Tuning a minibinder against a Bifidobacterium single-stranded DNA-binding protein

The target, single-stranded DNA-binding protein from Bifidobacterium pseudolongum: MAVMDNKERKVWLSGTLSEDAIVTAGYGGRKTLRLVIKPHGADQAVEAVSHHMAMAQQVELCRPRIGNDVMLYGSIRRDDDTGKVFIDPRVIAFDAICADGDGA

The starting binder, 75 residues long: MRRRRPRKTFNVTFLAESEEELREIVAAFREAMKEAGYAGSAPVRMSALVSSPELRRLFERLARRLLEELEEAAR

Predicted starting complex, target first:
């Protein structure tokens, strides 16, 4: 038995979206949010996944897209079956798409 | 074209299930803002996804404090 639950690693990432944010409806109407972020100064993108309905709904309202600035904070998690690493975010910040206020 | 205004308003969403978690994630955001040298040149809108009125009141206090600190850093 491996006891590694107490070694939760938390990270803060700042970068840009490499893909439009994706929200998918899954089994039982649950929503999953997926973000792919390229951290500033890095070549390798990082995946963030949230299964929290309210978080996914919030992102749907704002529709962040490829190239938007993103900051997030969360736990590094690893799928033991596939070895894939992802961030489970507790804070998501991104620039908003503002109305075209034209101050002419 | 040349009249395009900066449109960056950071929308920040905090997801917390306990007082301890809420304090942790607000502090983490504060620390990241200080590291980036962010002086509040762009508006920040903060929202919390919390499960109780007590957590919402705590969030409101923490958010107010954070905005005051960002304002001081901007001098």

The site centers on a target strand running from Pro89 to Ile97, flanked by a helix carrying Ala54, Met55 and Gln58 and a sheet face carrying Trp12, Met71 and Tyr73. The binder's first strand pairs with the central strand through backbone hydrogen bonds. Its first helix covers the sheet face, and its second strand meets the target helix.

All structures and binding changes here are computed, not measured. Each variant mutates the working design, the best binder up to that point, and is compared with it.

1. In the Asn11Ile variant, predicted recognition of the target is intact. Isoleucine keeps the backbone hydrogen bond to target Phe94 and adds nonpolar contact with that residue, Cys62 and Ala96. The extra contact brings no clear benefit, and Asn11 stays.

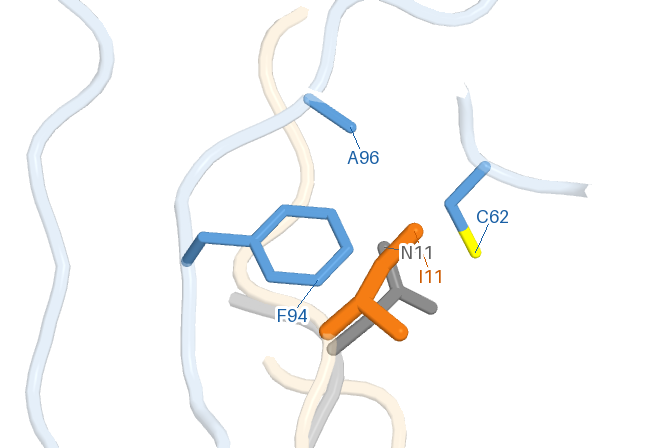
Asn11Ile beside target Cys62, Phe94 and Ala96, with the old side chain gray, the new one orange and target residues blue. Here and below, any dashes link polar atoms that lie close in one sampled model; only those that persist from model to model count as bonds in the text.

2. The Phe14Tyr/Leu15Tyr/Glu17Gly/Glu21Lys variant is predicted to bind far less tightly than the working design. Before, Phe14 rested on target Val91, Leu15 lay against His52, Met55 and Arg90, and Glu21 formed a salt bridge with Arg90. The new binder cannot be placed reliably. Crowding by the tyrosines or charge reversal near the arginine could be responsible, but neither is tested alone.

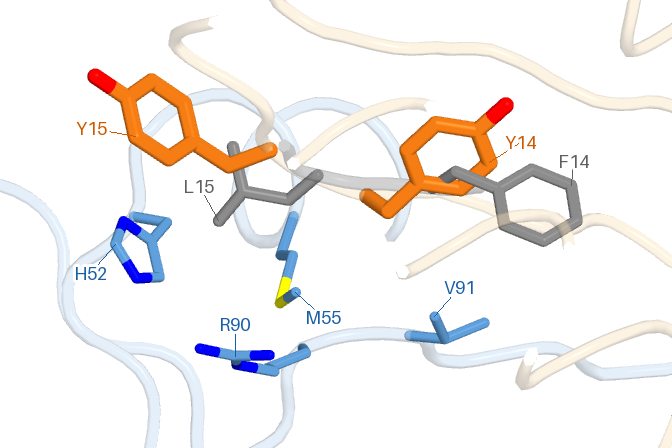
Leu15Tyr and Phe14Tyr with target His52, Met55, Arg90 and Val91.

3. Within the binder, Arg7Phe does not appreciably alter predicted affinity. The arginine, in a loop, only grazes target Ala96 and Ile97, and phenylalanine finds no lasting partner. This side chain appears to contribute little, so Arg7 remains.

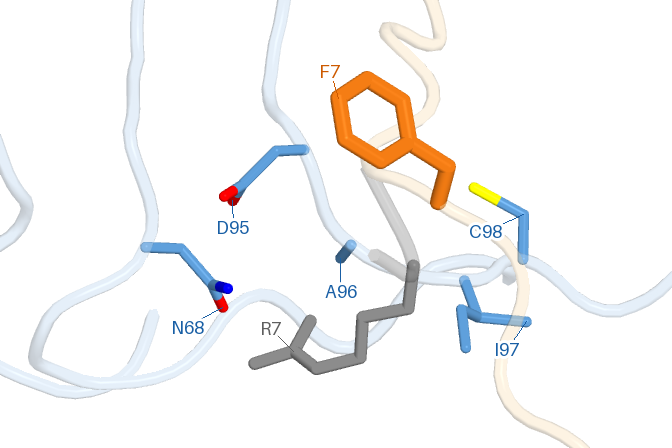
Arg7Phe near target Asp95, Ala96, Ile97 and Cys98.

4. Against the working design, Lys8Arg/Phe29Leu loses on predicted affinity. Position 8 trades a salt bridge with target Asp69 for one with Asp95. Leu29 still reaches target Trp12, though without an aromatic ring, and binder Leu15 loses touch with target Met55. Either mutation could carry the cost, and neither is kept.

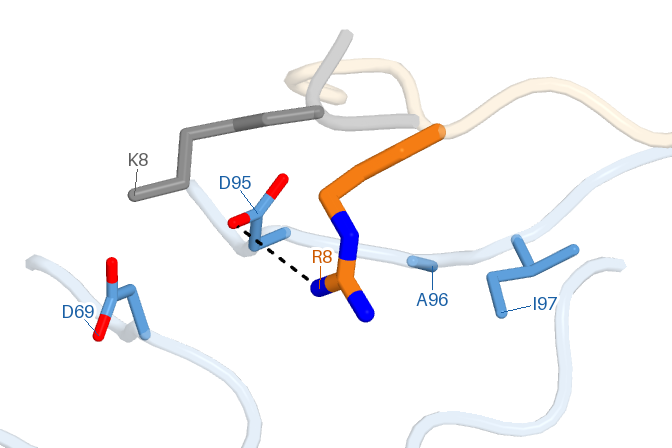
Lys8Arg with target Asp69, Asp95, Ala96 and Ile97.

5. For Thr13Ile, the computed effect on binding is favorable. Threonine already contacts target Met55 and Gln58 and makes a backbone hydrogen bond to Ile92. Isoleucine keeps all this and also reaches Val59. Both residues are branched and suit a strand, so the gain probably comes from replacing a hydroxyl with more hydrocarbon against a largely nonpolar patch. Ile13 joins the working design.

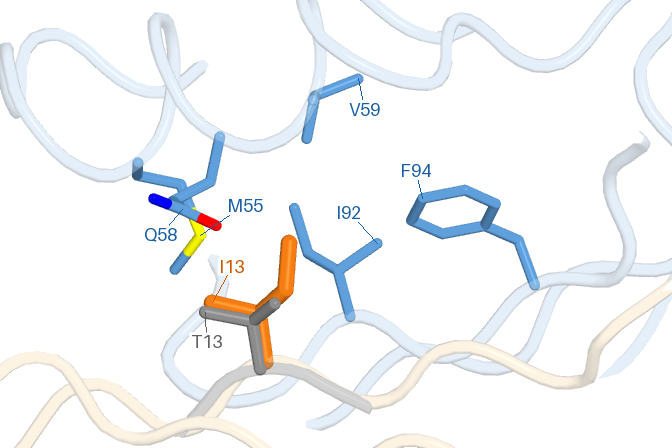
Thr13Ile with target Met55, Gln58, Val59, Ile92 and Phe94.

6. Given Pro6Lys/Leu15Val, binding is expected to diminish. Lys6 lies along target Ile97 and Cys98, where proline only brushed Ile97. Val15 keeps its contacts with target His52 and Met55 and its backbone bond to Arg90, but no longer nestles against that arginine. The shorter reach may explain the loss, though the lysine could share the blame.

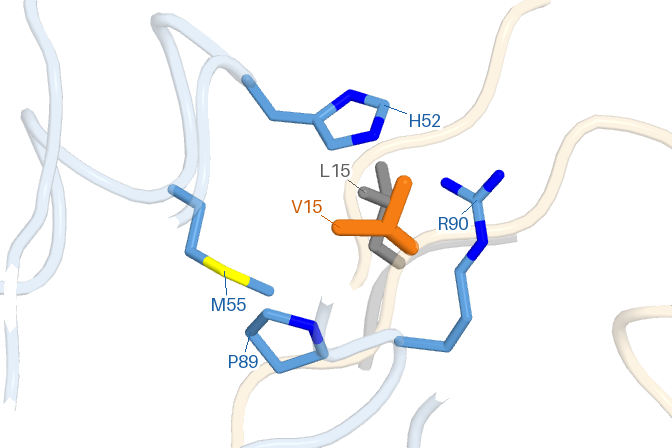
Leu15Val with target His52, Met55, Pro89 and Arg90.

7. In the Phe14Thr/Phe29Leu/Ala32Leu/Leu49Ala variant, predicted recognition is poorer. Thr14 and Leu29 only skim target Val91 and Trp12, where the phenylalanines sat firmly. Ala49 keeps target Ala54 but gives up Met55 and Gln58. Leu32 adds target Met71, which apparently cannot make up for shrinking the other nonpolar side chains.

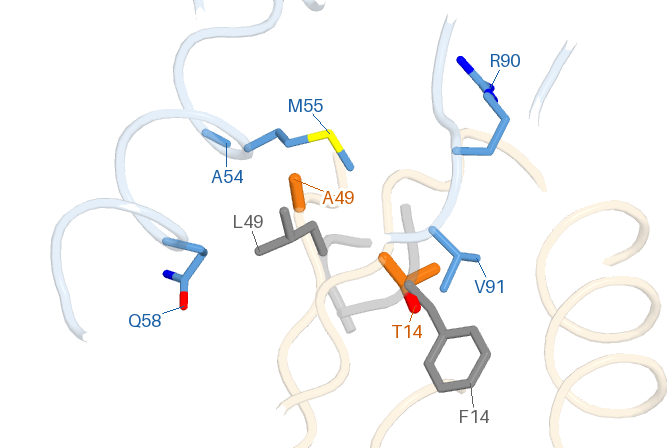
Leu49Ala and Phe14Thr with target Ala54, Met55, Gln58, Arg90 and Val91.

8. The Arg7Tyr/Lys8Ile/Glu17Lys/Met33Glu variant is modelled as binding less tightly. Tyr7 gains contact and a backbone hydrogen bond with target Cys98. However, Ile8 cannot form the salt bridge to target Asp95, Lys17 loses even glancing contact with Arg90, and Glu33 largely withdraws from Met71. The lost charge pair and nonpolar contact are both plausible causes.

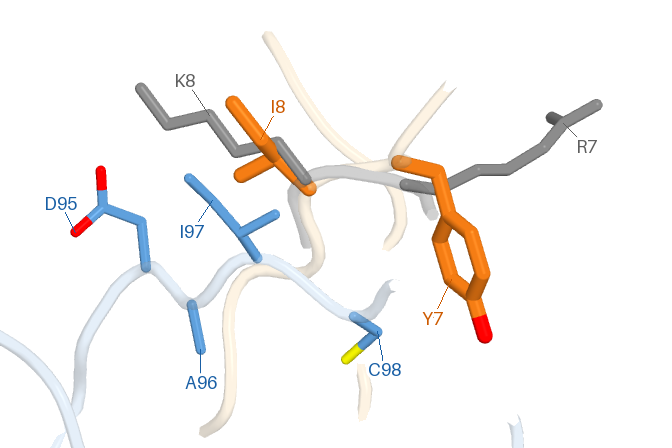
Arg7Tyr and Lys8Ile with target Asp95, Ala96, Ile97 and Cys98.

9. The Ile13Met/Phe14Leu/Glu21Asn/Glu24Arg change decreases predicted affinity. Met13 touches target Ala54 in place of Val59, while Leu14 still covers Val91. The polar changes are starker: the salt bridge from Glu21 to target Arg90 disappears, as do the links from Glu24 to target Lys10 and Tyr73. This suggests that the basic patch prefers acidic partners, although neither glutamate is changed alone.

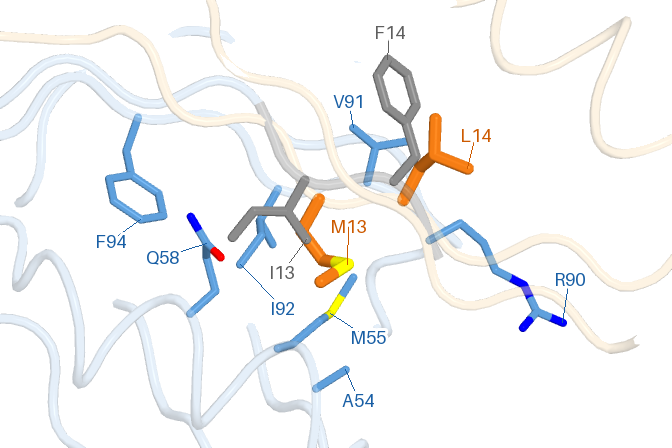
Ile13Met and Phe14Leu with target Ala54, Met55, Gln58, Arg90 and Val91.

10. Against the working design, Glu17Asp/Ala28Ser wins on predicted affinity. Glu17 only skirted target Arg90, whereas the shorter aspartate forms a salt bridge with it. Ser28 still fits against target Trp12 and Tyr73, and hydrogen bonds to the tryptophan through its side chain, where alanine could use only backbone. Either could account for the gain, and both are carried forward.

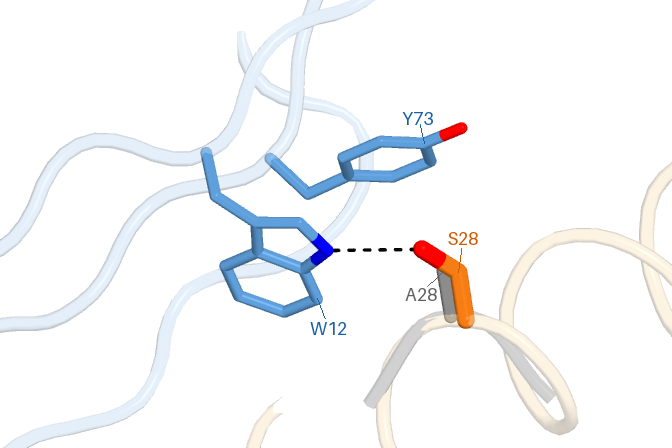
Ala28Ser with target Trp12 and Tyr73.

11. For Val12Ser, the computed effect on binding is neutral. Serine sits against target Ala93 as valine does. Binder Glu24 loses its salt bridge to target Lys10 and binder Phe10 picks up target Met71, with little net effect. The position seems to tolerate a small polar residue, but Val12 stays.

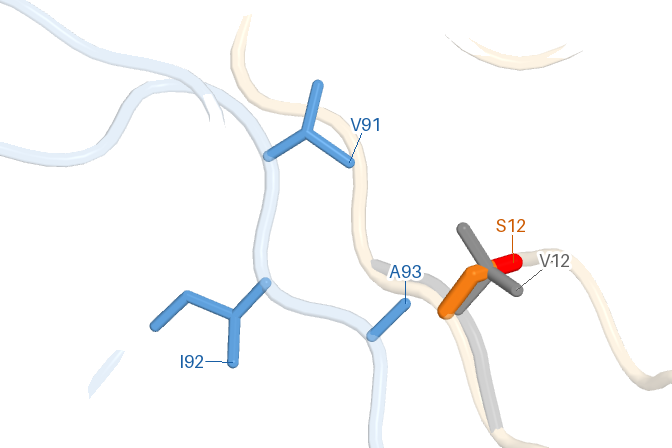
Val12Ser with target Val91, Ile92 and Ala93.

12. Given Phe29Ile, binding is expected to be greatly diminished. Phenylalanine lies against target Trp12, while isoleucine has no sustained contact with the target, and binder Ile25 also loses target Tyr73. A broad aromatic ring probably reaches the tryptophan in a way that a short, branched side chain cannot. That would also fit the poorer predictions for both Leu29 variants.

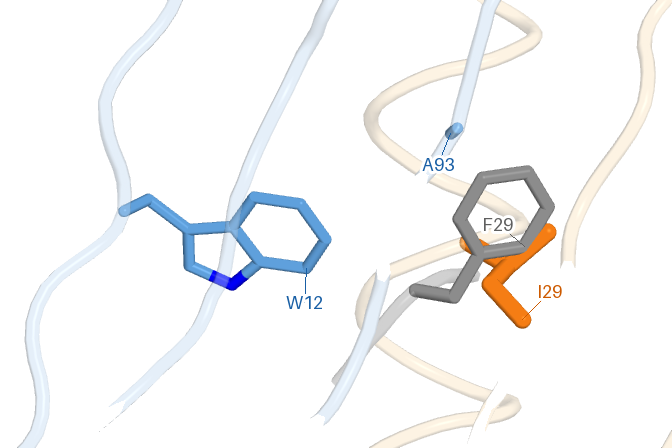
Phe29Ile with target Trp12 and Ala93.

13. In the Lys8Trp variant, predicted recognition is poorer. Tryptophan still leans on target Asp95 but cannot form a salt bridge with it. Nearby, binder Arg7 and Asn11 lose hydrogen bonds to the backbone of target Cys98 and Phe94. Bulk appears to be a poor substitute for positive charge here.

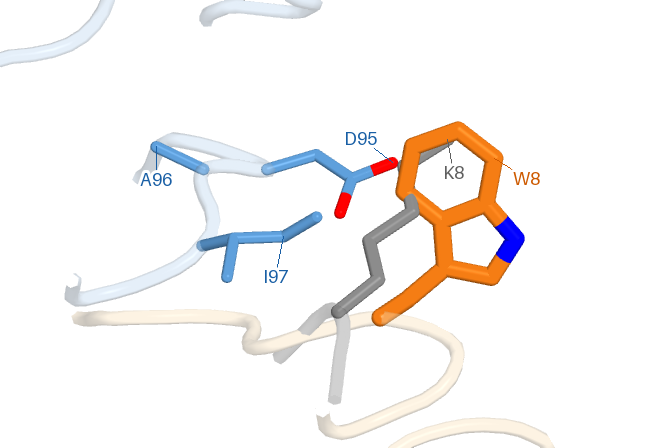
Lys8Trp with target Asp95, Ala96 and Ile97.

14. The Ile25Asn/Phe29Tyr/Ala32Tyr/Glu35Ala variant is predicted to bind more tightly. Asn25 keeps the isoleucine's contacts with target Tyr73 and Val91 and adds a hydrogen bond to Lys10. Tyr29 preserves a ring against target Trp12. Tyr32 extends beyond that tryptophan, which alanine also touched, to meet target Met71 and hydrogen bond to Ser14. Position 35 is off the interface before and after. Fuller coverage of the sheet with added polar links may explain the gain, and all four mutations enter the working design without individual credit.

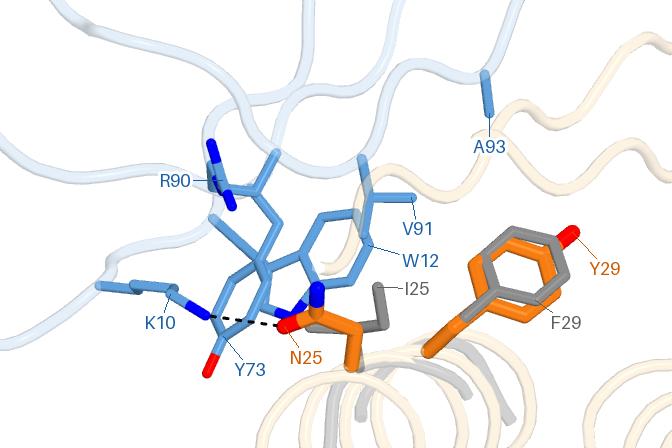
Ile25Asn and Phe29Tyr with target Lys10, Trp12, Tyr73 and Val91.

15. Within the binder, Tyr29Gln decreases predicted affinity. Glutamine still touches target Trp12, but binder Ser28 loses its hydrogen bond to that residue and binder Met33 leaves target Met71. Merely reaching the tryptophan seems insufficient, and a ring may also help hold the neighboring residues in place.

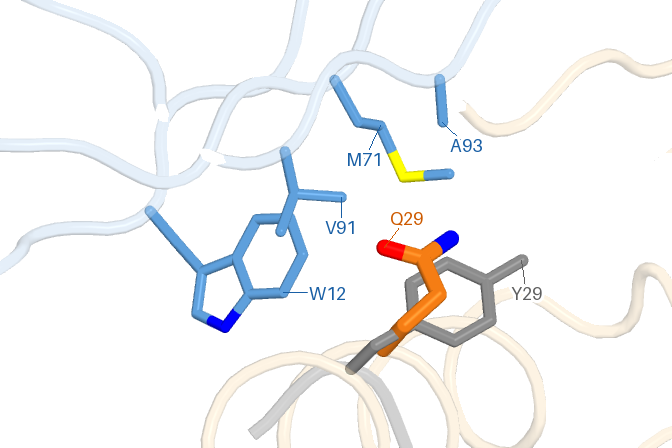
Tyr29Gln with target Trp12, Met71, Val91 and Ala93.

16. Against the working design, Val12Met/Leu15Lys loses on predicted affinity. Met12 adds target Val91, and Lys15 retains the leucine's partners. Yet binder Asp17 loses its salt bridge to target Arg90 as Glu24 gains one, and binder Ile13 slips off target Met55. A positive charge beside the arginine may unsettle this region, though the larger methionine could contribute.

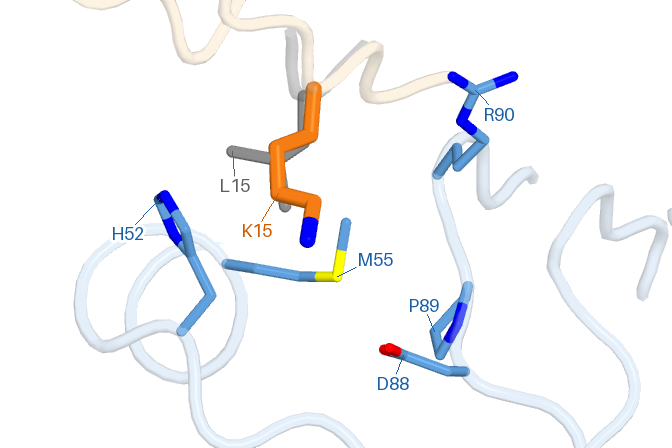
Leu15Lys with target His52, Met55, Asp88 and Arg90.

17. For Arg4Gly/Val12Ala/Ile13Glu/Leu15Arg, the computed effect is unfavorable. Arg4 had little contact to lose, and Ala12 only brushes target Ala93. Glu13 gives up target Met55 and Val59. Arg15 gains a hydrogen bond to target His52 and a salt bridge to Asp88, but leaves Met55 and sits near the like charge of Arg90. Putting charges where nonpolar residues covered the methionine is a likely cost.

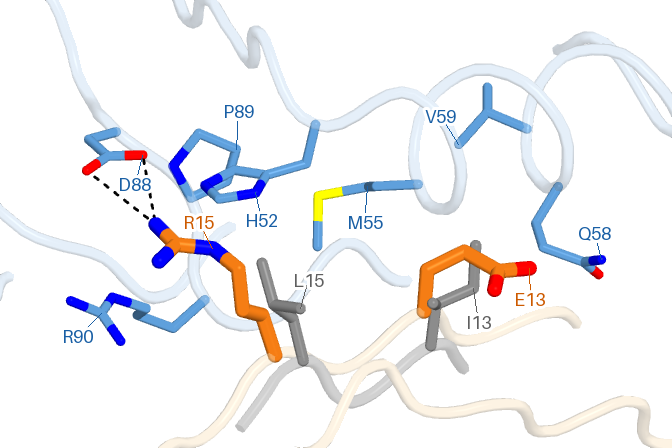
Ile13Glu and Leu15Arg with target His52, Met55, Val59, Asp88 and Arg90.

18. Given Asn11Thr/Ser47Thr, binding is expected to be essentially unaltered. Thr11 meets target Phe94 as asparagine does, backbone hydrogen bond included. Thr47 rests against target Gln58, where serine made a hydrogen bond. Both positions seem to accept modest substitutions, and the working design is unchanged.

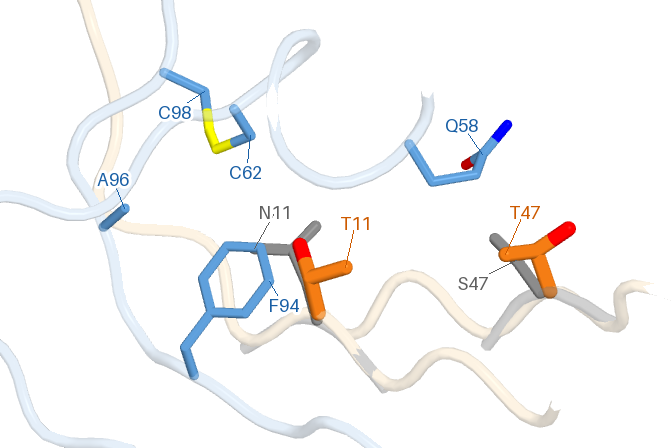
Asn11Thr and Ser47Thr with target Gln58, Cys62, Phe94 and Ala96.

19. In the Ala74Gly variant, predicted recognition is intact. Neither residue engages the target from this spot at the end of the binder's second helix, so little effect is unsurprising. Ala74 stays.

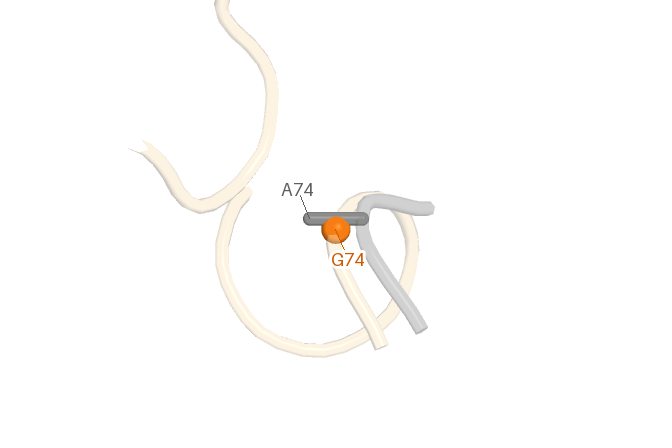
Ala74Gly, with no target residue close enough to be drawn.

The best design overall is variant 14, carrying Thr13Ile/Glu17Asp/Ile25Asn/Ala28Ser/Phe29Tyr/Ala32Tyr/Glu35Ala. It is predicted to bind far better than the starting binder, and its interface is modelled with confidence.

Its sequence: MRRRRPRKTFNVIFLADSEEELRENVASYREYMKAAGYAGSAPVRMSALVSSPELRRLFERLARRLLEELEEAAR

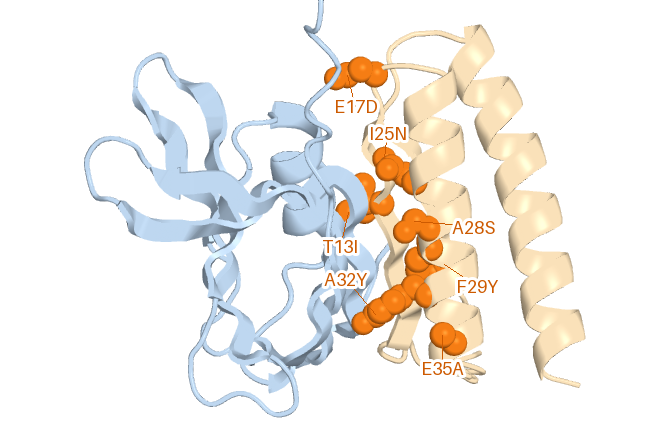
The final complex, with the target pale blue, the binder pale orange and side chains that differ from the start shown as orange spheres.

What does this target want? The predictions favor a binder strand paired with target Arg90 through Cys98, with nonpolar side chains covering the surfaces on either side. Isoleucine at binder position 13, against target Met55 and Val59, is the only gain traced to a single mutation. Leu15 and Leu49 also cover Met55, and Phe14 covers Val91, though these three are only ever changed in combinations.

On the sheet face, the predictions favor an aromatic ring at binder position 29 against target Trp12. Ser28, Tyr32 and Asn25 belong to favorable combinations and hydrogen bond to target Trp12, Ser14 and Lys10, respectively. Around the rim, complementary charges are preferred: lysine at binder position 8 for target Asp95, and acids at 17, 21 and 24 for target Arg90 and Lys10. Binder positions 7, 11, 12, 47 and 74 tolerate at least some substitutions.

The predictions argue most directly against removing the ring at binder position 29 or replacing Lys8 with a bulky uncharged residue. Less directly, they warn against shrinking the nonpolar contacts, placing charges at positions 13 and 15, or stripping away the acids that face the target's basic patch.